Client: The target is a DUF4232 domain-containing protein from Streptomyces: MSSSTVRTARRRTLRIAAAALTAAAGLTLTACSGSDTGGSKAAAHLDTEAAAADNLKAAFATGEDAVPDPNASGGTTTSIVLTNKSSRTCTIGGFAGVDLRPDAGGPSWSLARSSAKHGSITLGPGDSTDFTLNLGMAKENDEGSWKPATVAVTPPNETTALTLKWPWGPLVHQDGATHPATFVNPIG

The starting binder is a nanobody, numbered sequentially along its chain: QVQLVESGGGLVQAGDSLRLSCAASGRLSRIYGLGWFRQAPGKERERVASIDIVLDETDYADSVKGRFTISRDNAKRTLYLQMNTLKPEDTAVYYCAAKRGAKTVYWGQGTQVTVSS

The two are predicted to dock like this:
């Protein structure tokens, strides 16, 4: 007596969404960091997971105009350049998260953001944009000076940071200050 | 305010080489992409080569790969395009460009390259 009919589970082709959902959002560009506003990224989901840190590269700008002047009255700036390493056109805007980290243990300093207005920038493959940091620089060994070892740059709408070595001198340590001289400006 | 000025164009025969130069009149603040574009008669302007001056990475249109080389001299604020093994299809006005993101913010006036067969 046999009667155990095992139903073959049909393979569900998970063709979600991708396609169908948003012909209407035909203007939707993929965010450079891969965390778009949840637009229909079905076709790009596989690409989007790789989009986070793998799609962007960060570096401090170089050259004479890029070097902060520790003697400038009223502060100085440096720039961090973000490059689209993907093969796709993408958008980026708003603020990166910027965390300064010490060489040895101890807390990170999460930088405040300026109130500056921001928008969105389109990057084709290999295109770059930047954002500036205002820096309150200190002299070596001054009271209250603090020198980062590394910088963690978290692109907008991402949780994975891009880590850079800090190439400059010490800062006035103002973690938690209401109006710090060191802060992040918008991308673009 | 920056001006880009191209030079080095001219009339050559197929198989010849030319080197184009692009001089900037001032500092290119917050510009990290430089490149060469060209426009042939009756066609749209197209990218030929680009360089990311922070990462020192270059990119080329497929039609020029292996024949053209982009380079720069930071001290002279000059961008170059070495064009080898020129073909009649390379005939165009060549433009130097400075980019911010995908947008070109400075254009040169262009230099004519004519390649006769």
């Amino acid at each position: 007596m046999s009667s155990s009919t095992v139903r073959t589970a049909r393979r569900r082709t998970l063709r979600i969404a991708a396609a169908a959902l948003t012909a209407a959002a035909g203007l939707t560009l993929t965010a450079c960091s891969g965390s778009d506003t949840g637009g229909s990224k079905a076709a790009a989901h596989l690409d989007t997971e790789a989009a986070a840190a793998d799609n962007l590269k960060a570096a401090f700008a170089t050259g004479e105009d890029a070097v902060p002047d520790p003697n400038a009255s009223g502060g100085t700036t440096t720039s961090i350049v973000l490059t689209n390493k993907s093969s796709r056109t993408c958008t980026i805007g708003g603020f990166a998260g910027v965390d300064l980290r010490p060489d040895a243990g101890g807390p990170s300093w999460s930088l405040a953001r300026s109130s500056a207005k921001h928008g969105s920038i389109t990057l084709g493959p290999g295109d770059s944009t930047d954002f500036t940091l205002n820096l309150g620089m200190a002299k070596e060994n001054d009271e209250g000076s603090w020198k980062p070892a590394t910088v963690a740059v978290t692109p907008p709408n991402e949780t994975t940071a891009l880590t850079l070595k800090w190439p400059w001198g010490p800062l006035v340590h103002q973690d938690g200050a209401t109006h710090p001289a060191t802060f992040v400006n918008p991308i673009g | 305010q920056v001006q880009l000025v191209e030079s080095g164009g001219g009339l050559v025969q197929a198989g010849d080489s030319l080197r184009l130069s692009c001089a900037a009149s001032g500092r290119l603040s917050r510009i990290y992409g430089l490149g060469w574009f060209r426009q042939a008669p009756g066609k749209e302007r197209e990218r030929v080569a680009s360089i990311d001056i922070v990462l020192d990475e270059t990119d080329y249109a497929d039609s020029v790969k292996g024949r053209f080389t982009i380079s720069r001299d930071n001290a002279k604020r000059t961008l170059y395009l070495q064009m080898n093994t020129l073909k009649p299809e390379d005939t165009a006005v060549y433009y130097c460009a400075a980019k911010r993101g995908a947008k070109t913010v400075y254009w040169g006036q262009g230099t004519q390259v004519t390649v006769s067969s």

Consultant: Nothing here is measured; all structures and effects on binding are predictions.

Client: Is R30G predicted to bind worse than the starting design? The binder's Arg30, in CDR1, forms a salt bridge with target Asp130.

Consultant: Yes, it is predicted to be far worse, so the start remains the current lead. No reliable binding pose emerges, probably because glycine leaves nothing to pair with the aspartate's negative charge.

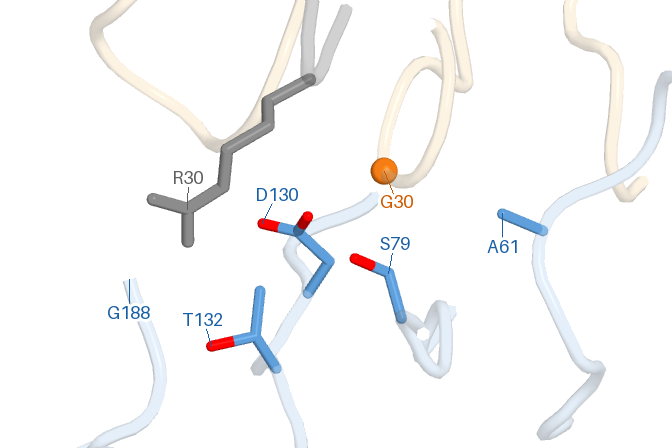
R30G near target Asp130, with the old side chain in gray, the new residue in orange and the target's residues in blue. Here and below, any dashes link polar atoms that lie close in one sampled model; some don't hold up in repeat predictions, and the text doesn't count them.

Client: Is the target predicted to be bound less tightly after V54Y with K99R? Val54 in CDR2 rests against target Val81, and Lys99 in CDR3 pairs with target Asp127.

Consultant: Yes, far less tightly in the prediction, with no dependable pose. Tyrosine may be too bulky for the valine's place, or arginine may fit poorly despite keeping the charge.

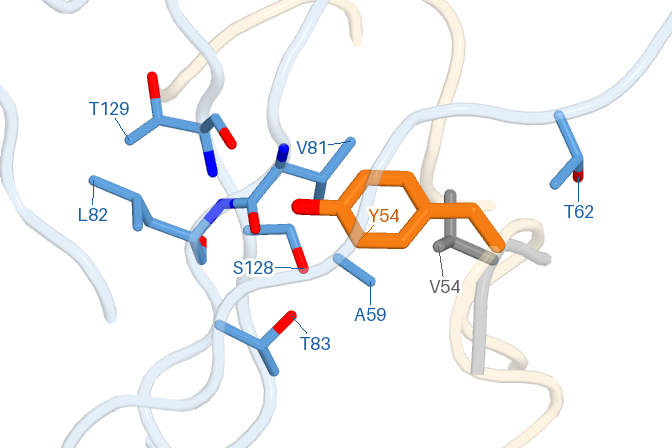
V54Y laid onto the earlier pose, near target Ala59 and Val81.

Client: Does R30K with K103S favor or disfavor modelled binding? Arg30 pairs with target Asp130, while Lys103 in CDR3 has no lasting contact.

Consultant: The pair favors predicted binding and gives us a new lead. Lys30 keeps the salt bridge and also packs against Asp130. Target Ser128 gains packing from binder Tyr32 and a backbone-to-backbone hydrogen bond with binder Ala102, while binder Arg27 loses its packing and salt bridge with target Asp65. The shorter lysine may let the loops settle against the target's strand, though either edit could be responsible.

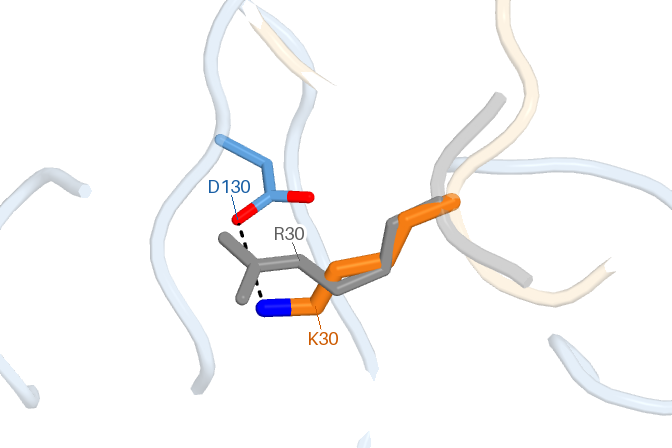
R30K beside target Asp130, with the old binder laid onto the new pose.

Client: Would computed binding be better or worse after L55E with G101L? Leu55 in CDR2 lies against target Lys57 and Thr83; Gly101 in CDR3 grazes target Ser128.

Consultant: Much worse, according to the prediction, which cannot place the binder with confidence. Glutamate may sacrifice nonpolar packing despite the nearby lysine, and leucine at 101 may crowd the strand.

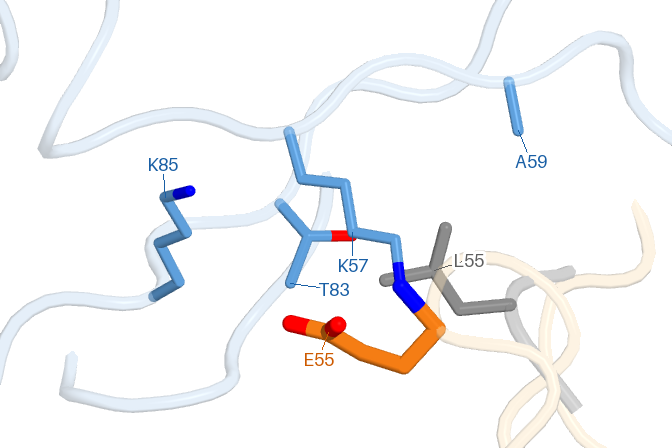
L55E near target Lys57, Thr83 and Lys85.

Client: Does Y32L disrupt association? Tyr32 in CDR1 packs against target Val81, Ser128 and Asp130, and hydrogen-bonds to that aspartate.

Consultant: Yes, modelled association is severely disrupted, leaving no clear pose. Leucine is hydrophobic but lacks the flat ring and hydroxyl that seem to suit this partly polar patch.

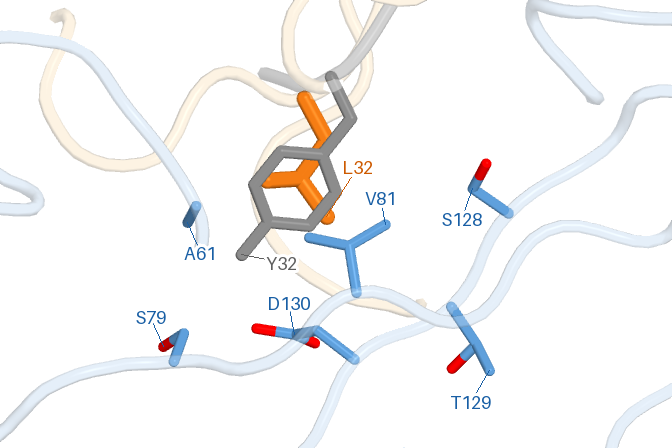
Y32L near target Val81, Ser128 and Asp130.

Client: Could I53M with A102F cost the binder some of its expected grip? Ile53 in CDR2 just brushes target Thr62, and Ala102 in CDR3 bonds to the backbone of target Ser128.

Consultant: Yes, the predicted grip loosens greatly, and the pose becomes uncertain. A large ring at 102 could force the backbones apart, although the methionine may contribute.

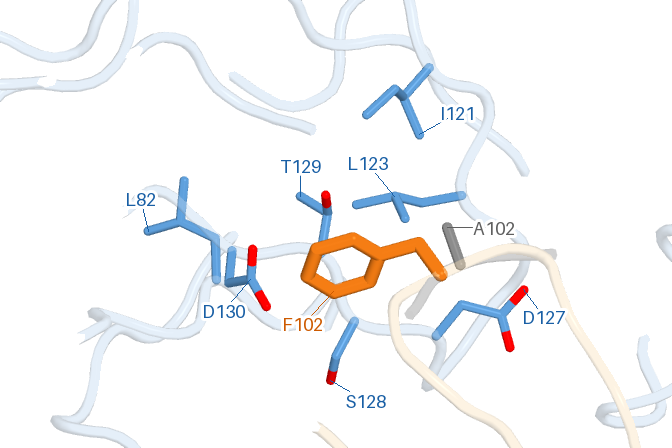
A102F laid onto the earlier pose, near target Asp127, Ser128 and Thr129.

Client: Is I53T with K99R predicted to bind worse than the current lead? Ile53 lightly touches target Thr62, and Lys99 has its salt bridge to target Asp127.

Consultant: Yes, it is expected to be far worse, with no settled pose. K99R recurring in a poor design casts suspicion on arginine's broader tip, but another edit accompanies it each time.

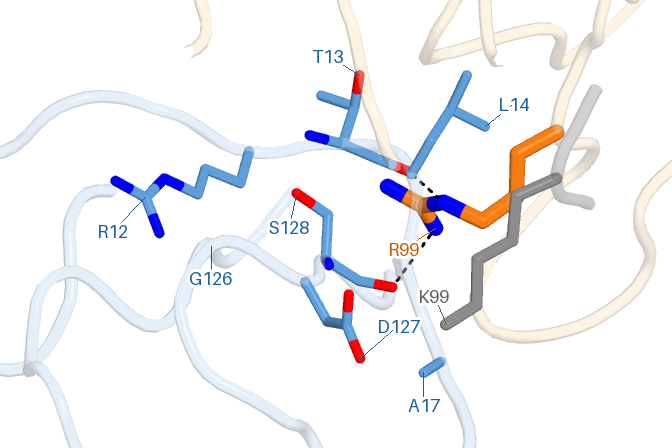
K99R near target Gly126, Asp127 and Ser128.

Client: Is the target expected to be held less tightly after K30H with L55W? Lys30 packs and pairs with target Asp130; Leu55 contacts target Lys57 and Thr83.

Consultant: No, about equally tightly in the prediction, so the current lead stays. The pose shifts, and His30 hydrogen-bonds to Asp130. Trp55 spreads over target Lys57, Ala58, Ala59 and Thr83, hydrogen-bonding to the threonine. That wider contact may offset the lost salt bridge.

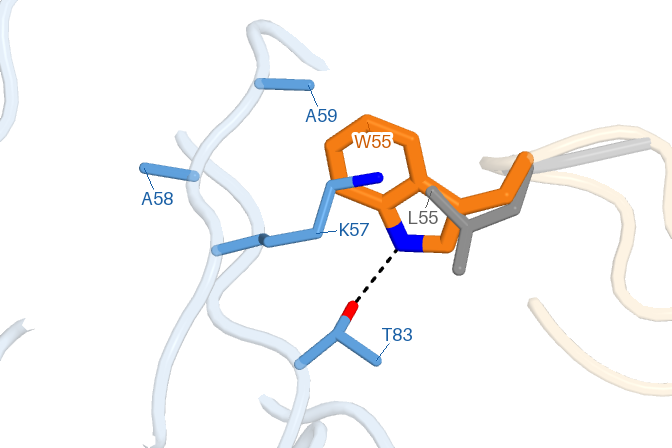
L55W near target Lys57, Ala58, Ala59 and Thr83, with the old binder laid onto the new pose.

Client: Comment on whether L55A favors or disfavors predicted binding. It shortens the leucine lying against target Lys57 and Thr83.

Consultant: It strongly disfavors computed binding, and no convincing pose remains. Alanine's methyl group probably cannot reach the nonpolar parts of those side chains.

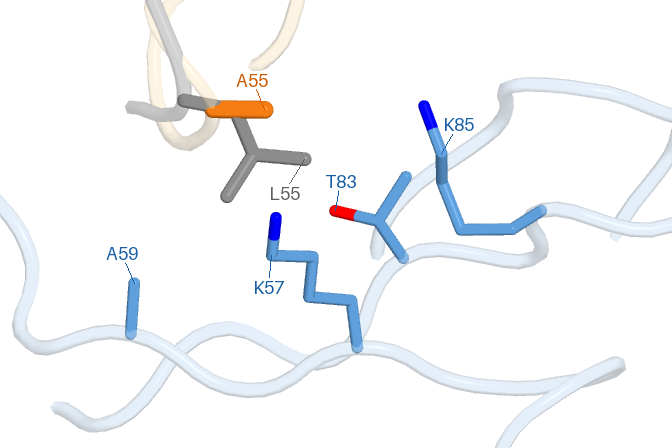
L55A laid onto the earlier pose, near target Lys57 and Thr83.

Client: Would the binder do better or worse after K99T, which replaces the lysine paired with target Asp127?

Consultant: Far worse, the prediction says, with no trustworthy placement. Threonine is short and neutral, so this lone edit suggests that the salt bridge matters.

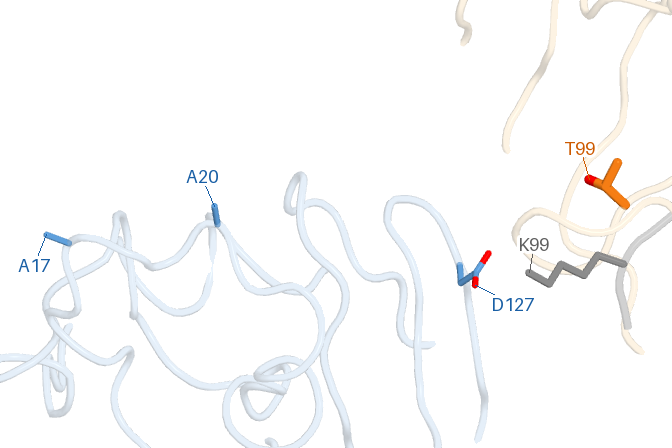
K99T near target Asp127.

Client: Does Y32H with D56G disrupt association? Tyr32 contacts target Val81, Ser128 and Asp130, whereas Asp56 in CDR2 has no steady partner on the target.

Consultant: Yes, predicted association suffers badly, and the pose is unresolved. Histidine's smaller ring may not span the tyrosine's contacts, and glycine may make CDR2 too flexible.

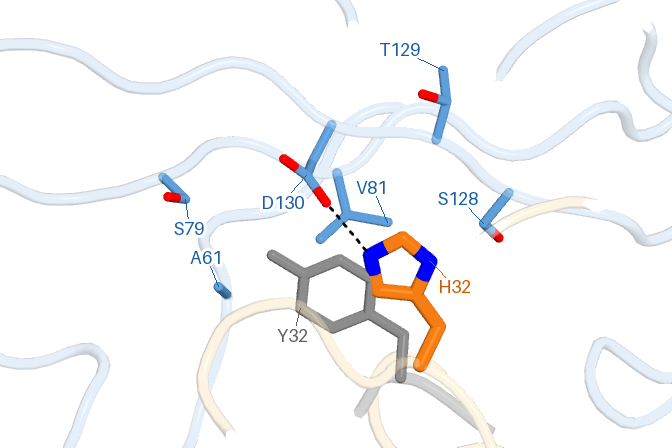
Y32H near target Val81, Ser128 and Asp130.

Client: Could L55N weaken the predicted grip? Here again is the leucine against target Lys57 and Thr83.

Consultant: Yes, the modelled grip loosens sharply, without a reliable pose. Asparagine is close to leucine in size but polar, so this position seems to need hydrophobic surface as well as bulk.

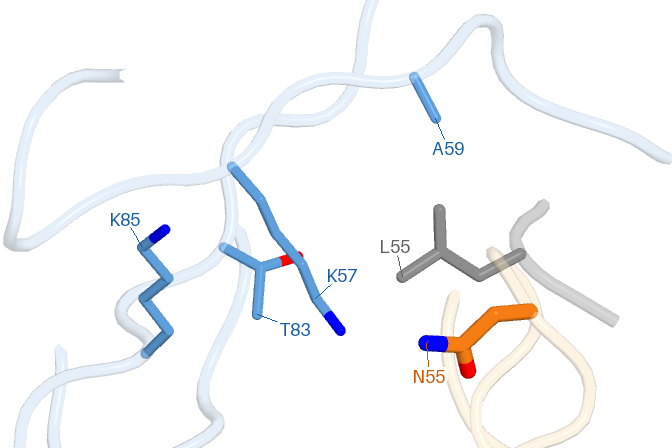
L55N near target Lys57 and Thr83.

Client: Is the L34M design expected to bind worse than the current lead? Leu34 in CDR1 makes no sustained contact with the target.

Consultant: No, it is predicted to bind better and becomes the current lead. Met34 makes no sustained contact either, so the contacts do not explain the gain. Packing beneath the binder's loop may be involved.

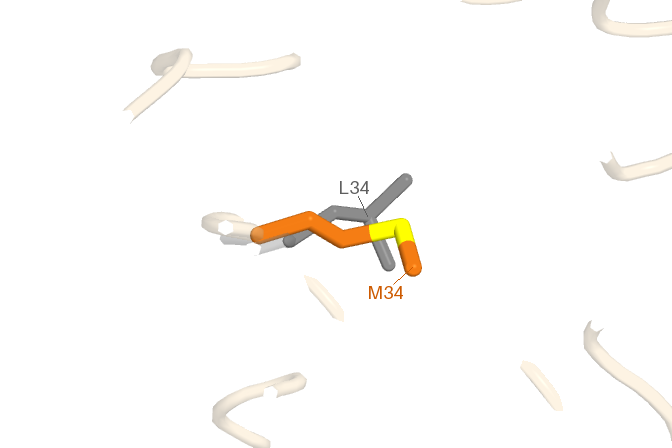
L34M, with no target residue close enough to be drawn.

Client: Will predicted binding be less tight after V54I with A102V? Val54 sits against target Ala59 and Val81, and Ala102 has its backbone bond to target Ser128.

Consultant: Yes, far less tight as computed, with no clear pose. Both edits add only a little bulk, which suggests that at least one site has little room to spare.

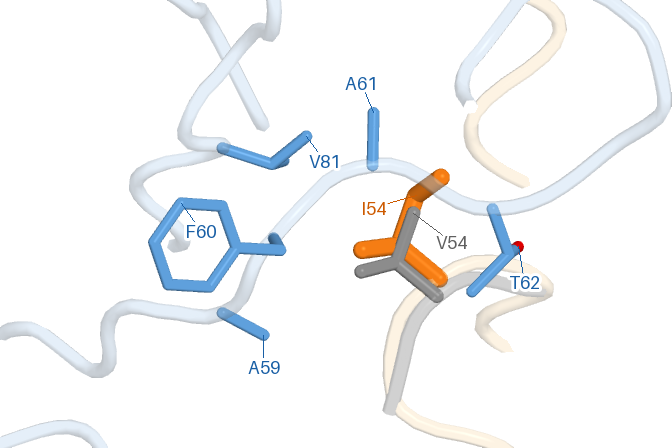
V54I laid onto the earlier pose, near target Ala59 and Val81.

Client: Does L55I with E57Y favor or disfavor modelled binding? Leu55 meets target Lys57 and Thr83, while the binder's Glu57 in CDR2 forms salt bridges with target Lys57 and Lys85.

Consultant: The pair heavily disfavors predicted binding and leaves the pose in doubt. Tyrosine removes the charge facing those lysines, and isoleucine branches differently from leucine; either could account for the loss.

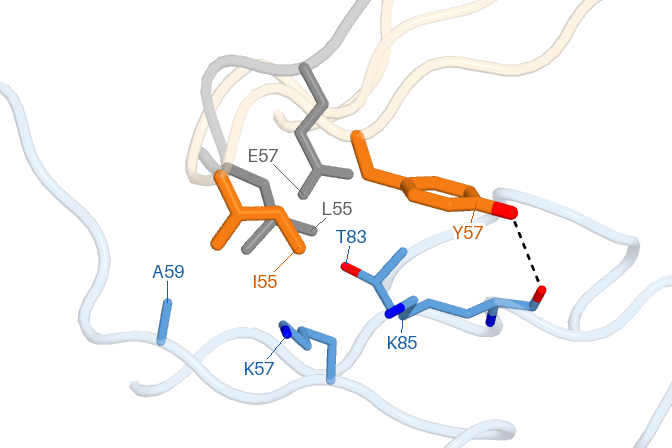
L55I and E57Y near target Lys57, Thr83 and Lys85.

Client: Would computed binding be better or worse after K30G with V105T? Lys30 packs and pairs with target Asp130; Val105 in CDR3 has no regular contact.

Consultant: Much worse is the prediction, with no stable placement. This echoes R30G, making the lost salt bridge the likelier cause, though V105T is not seen alone.

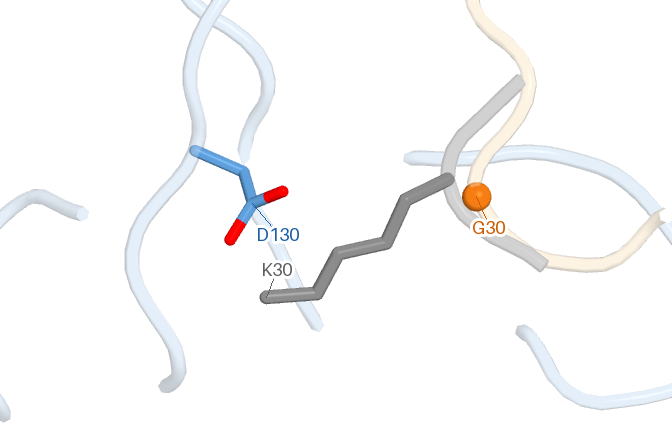
K30G laid onto the earlier pose, beside target Asp130.

Client: Does G33T with D52N disrupt association? Gly33 in CDR1 has no steady contact, and Asp52 in CDR2 only skims target Thr83 and Ser128.

Consultant: No, predicted association improves, and this becomes the current lead. The pose shifts, Asn52 hydrogen-bonds to target Thr83 and Ser128, and Thr33 grazes target Gly126. A neutral amide can both donate and accept hydrogen bonds and may be easier to bury than aspartate, but the credit cannot be divided between the edits.

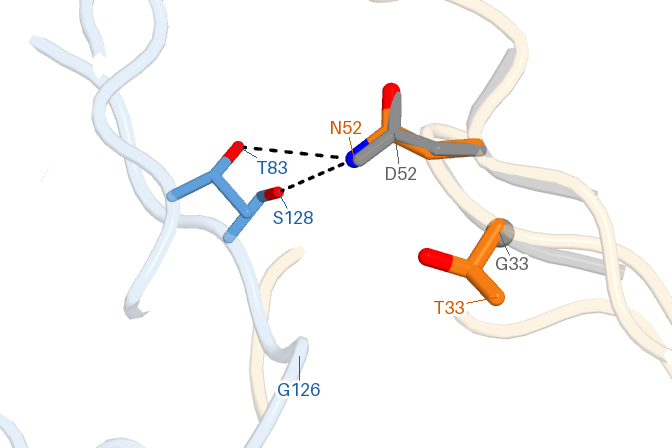
D52N and G33T near target Thr83, Gly126 and Ser128.

Client: Could K30T with K99R cost some predicted grip? Lys30 packs and pairs with target Asp130, and Lys99 pairs with target Asp127.

Consultant: Yes, the expected grip is far looser. In a shifted pose, Arg99 keeps the salt bridge to Asp127, while Thr30 scarcely reaches Asp130. That points to the lost charge at 30, without clearing arginine.

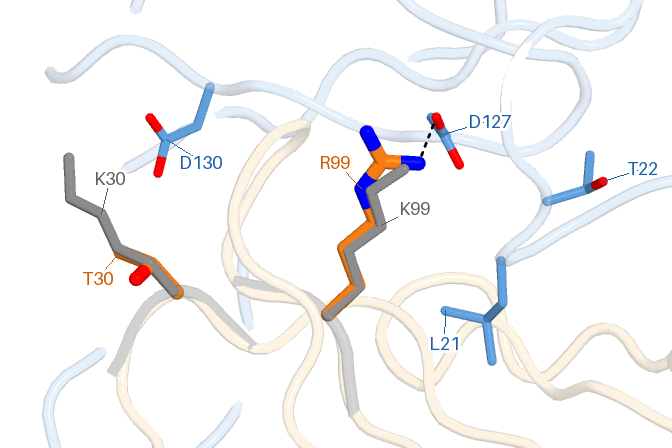
K99R and K30T near target Asp127 and Asp130, with the old binder laid onto the new pose.

Client: Which design is best overall?

Consultant: The one carrying R30K, G33T, L34M, D52N and K103S. It is predicted to bind far better than the start, with a confidently modelled interface: QVQLVESGGGLVQAGDSLRLSCAASGRLSKIYTMGWFRQAPGKERERVASINIVLDETDYADSVKGRFTISRDNAKRTLYLQMNTLKPEDTAVYYCAAKRGASTVYWGQGTQVTVSS

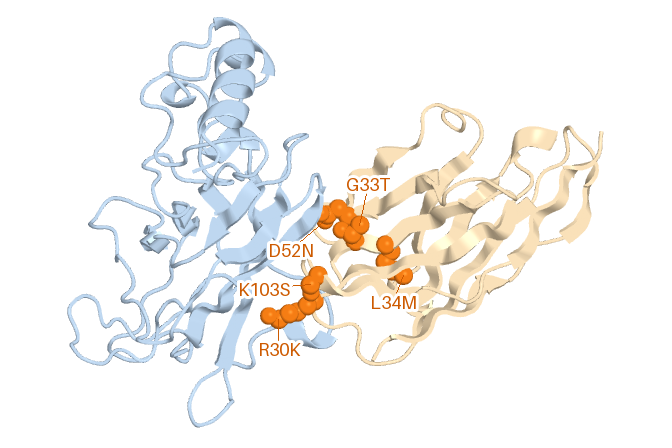
The whole final complex, with the target pale blue, the binder pale orange and the side chains that differ from the start as orange spheres.

Client: What does this target want from a binder?

Consultant: The predictions favor complementary charges around closely fitting contacts with the target's strands. Binder Lys30 and Lys99 meet target Asp130 and Asp127, respectively, and binder Glu57 faces target Lys57 and Lys85.

For packing, they favor tyrosine at 32 across target Val81, Ser128 and Asp130, a compact valine at 54 against Val81, and a sizeable hydrophobic residue at 55 against target Lys57 and Thr83. Leucine serves there, as does tryptophan alongside His30. Binder Asn52 hydrogen-bonds to target Thr83 and Ser128, and the small Ala102 bonds to that serine's backbone. Binder Met34 appears to help indirectly, while Thr33 and Ser103 arrive only in paired edits.

The predictions argue against glycine at 30, leucine at 32, alanine or asparagine at 55, and threonine at 99. Less certainly, because the edits come in pairs, they also discourage threonine at 30, histidine at 32, extra bulk at 54, 101 or 102, losing the charge at 57, and arginine at 99.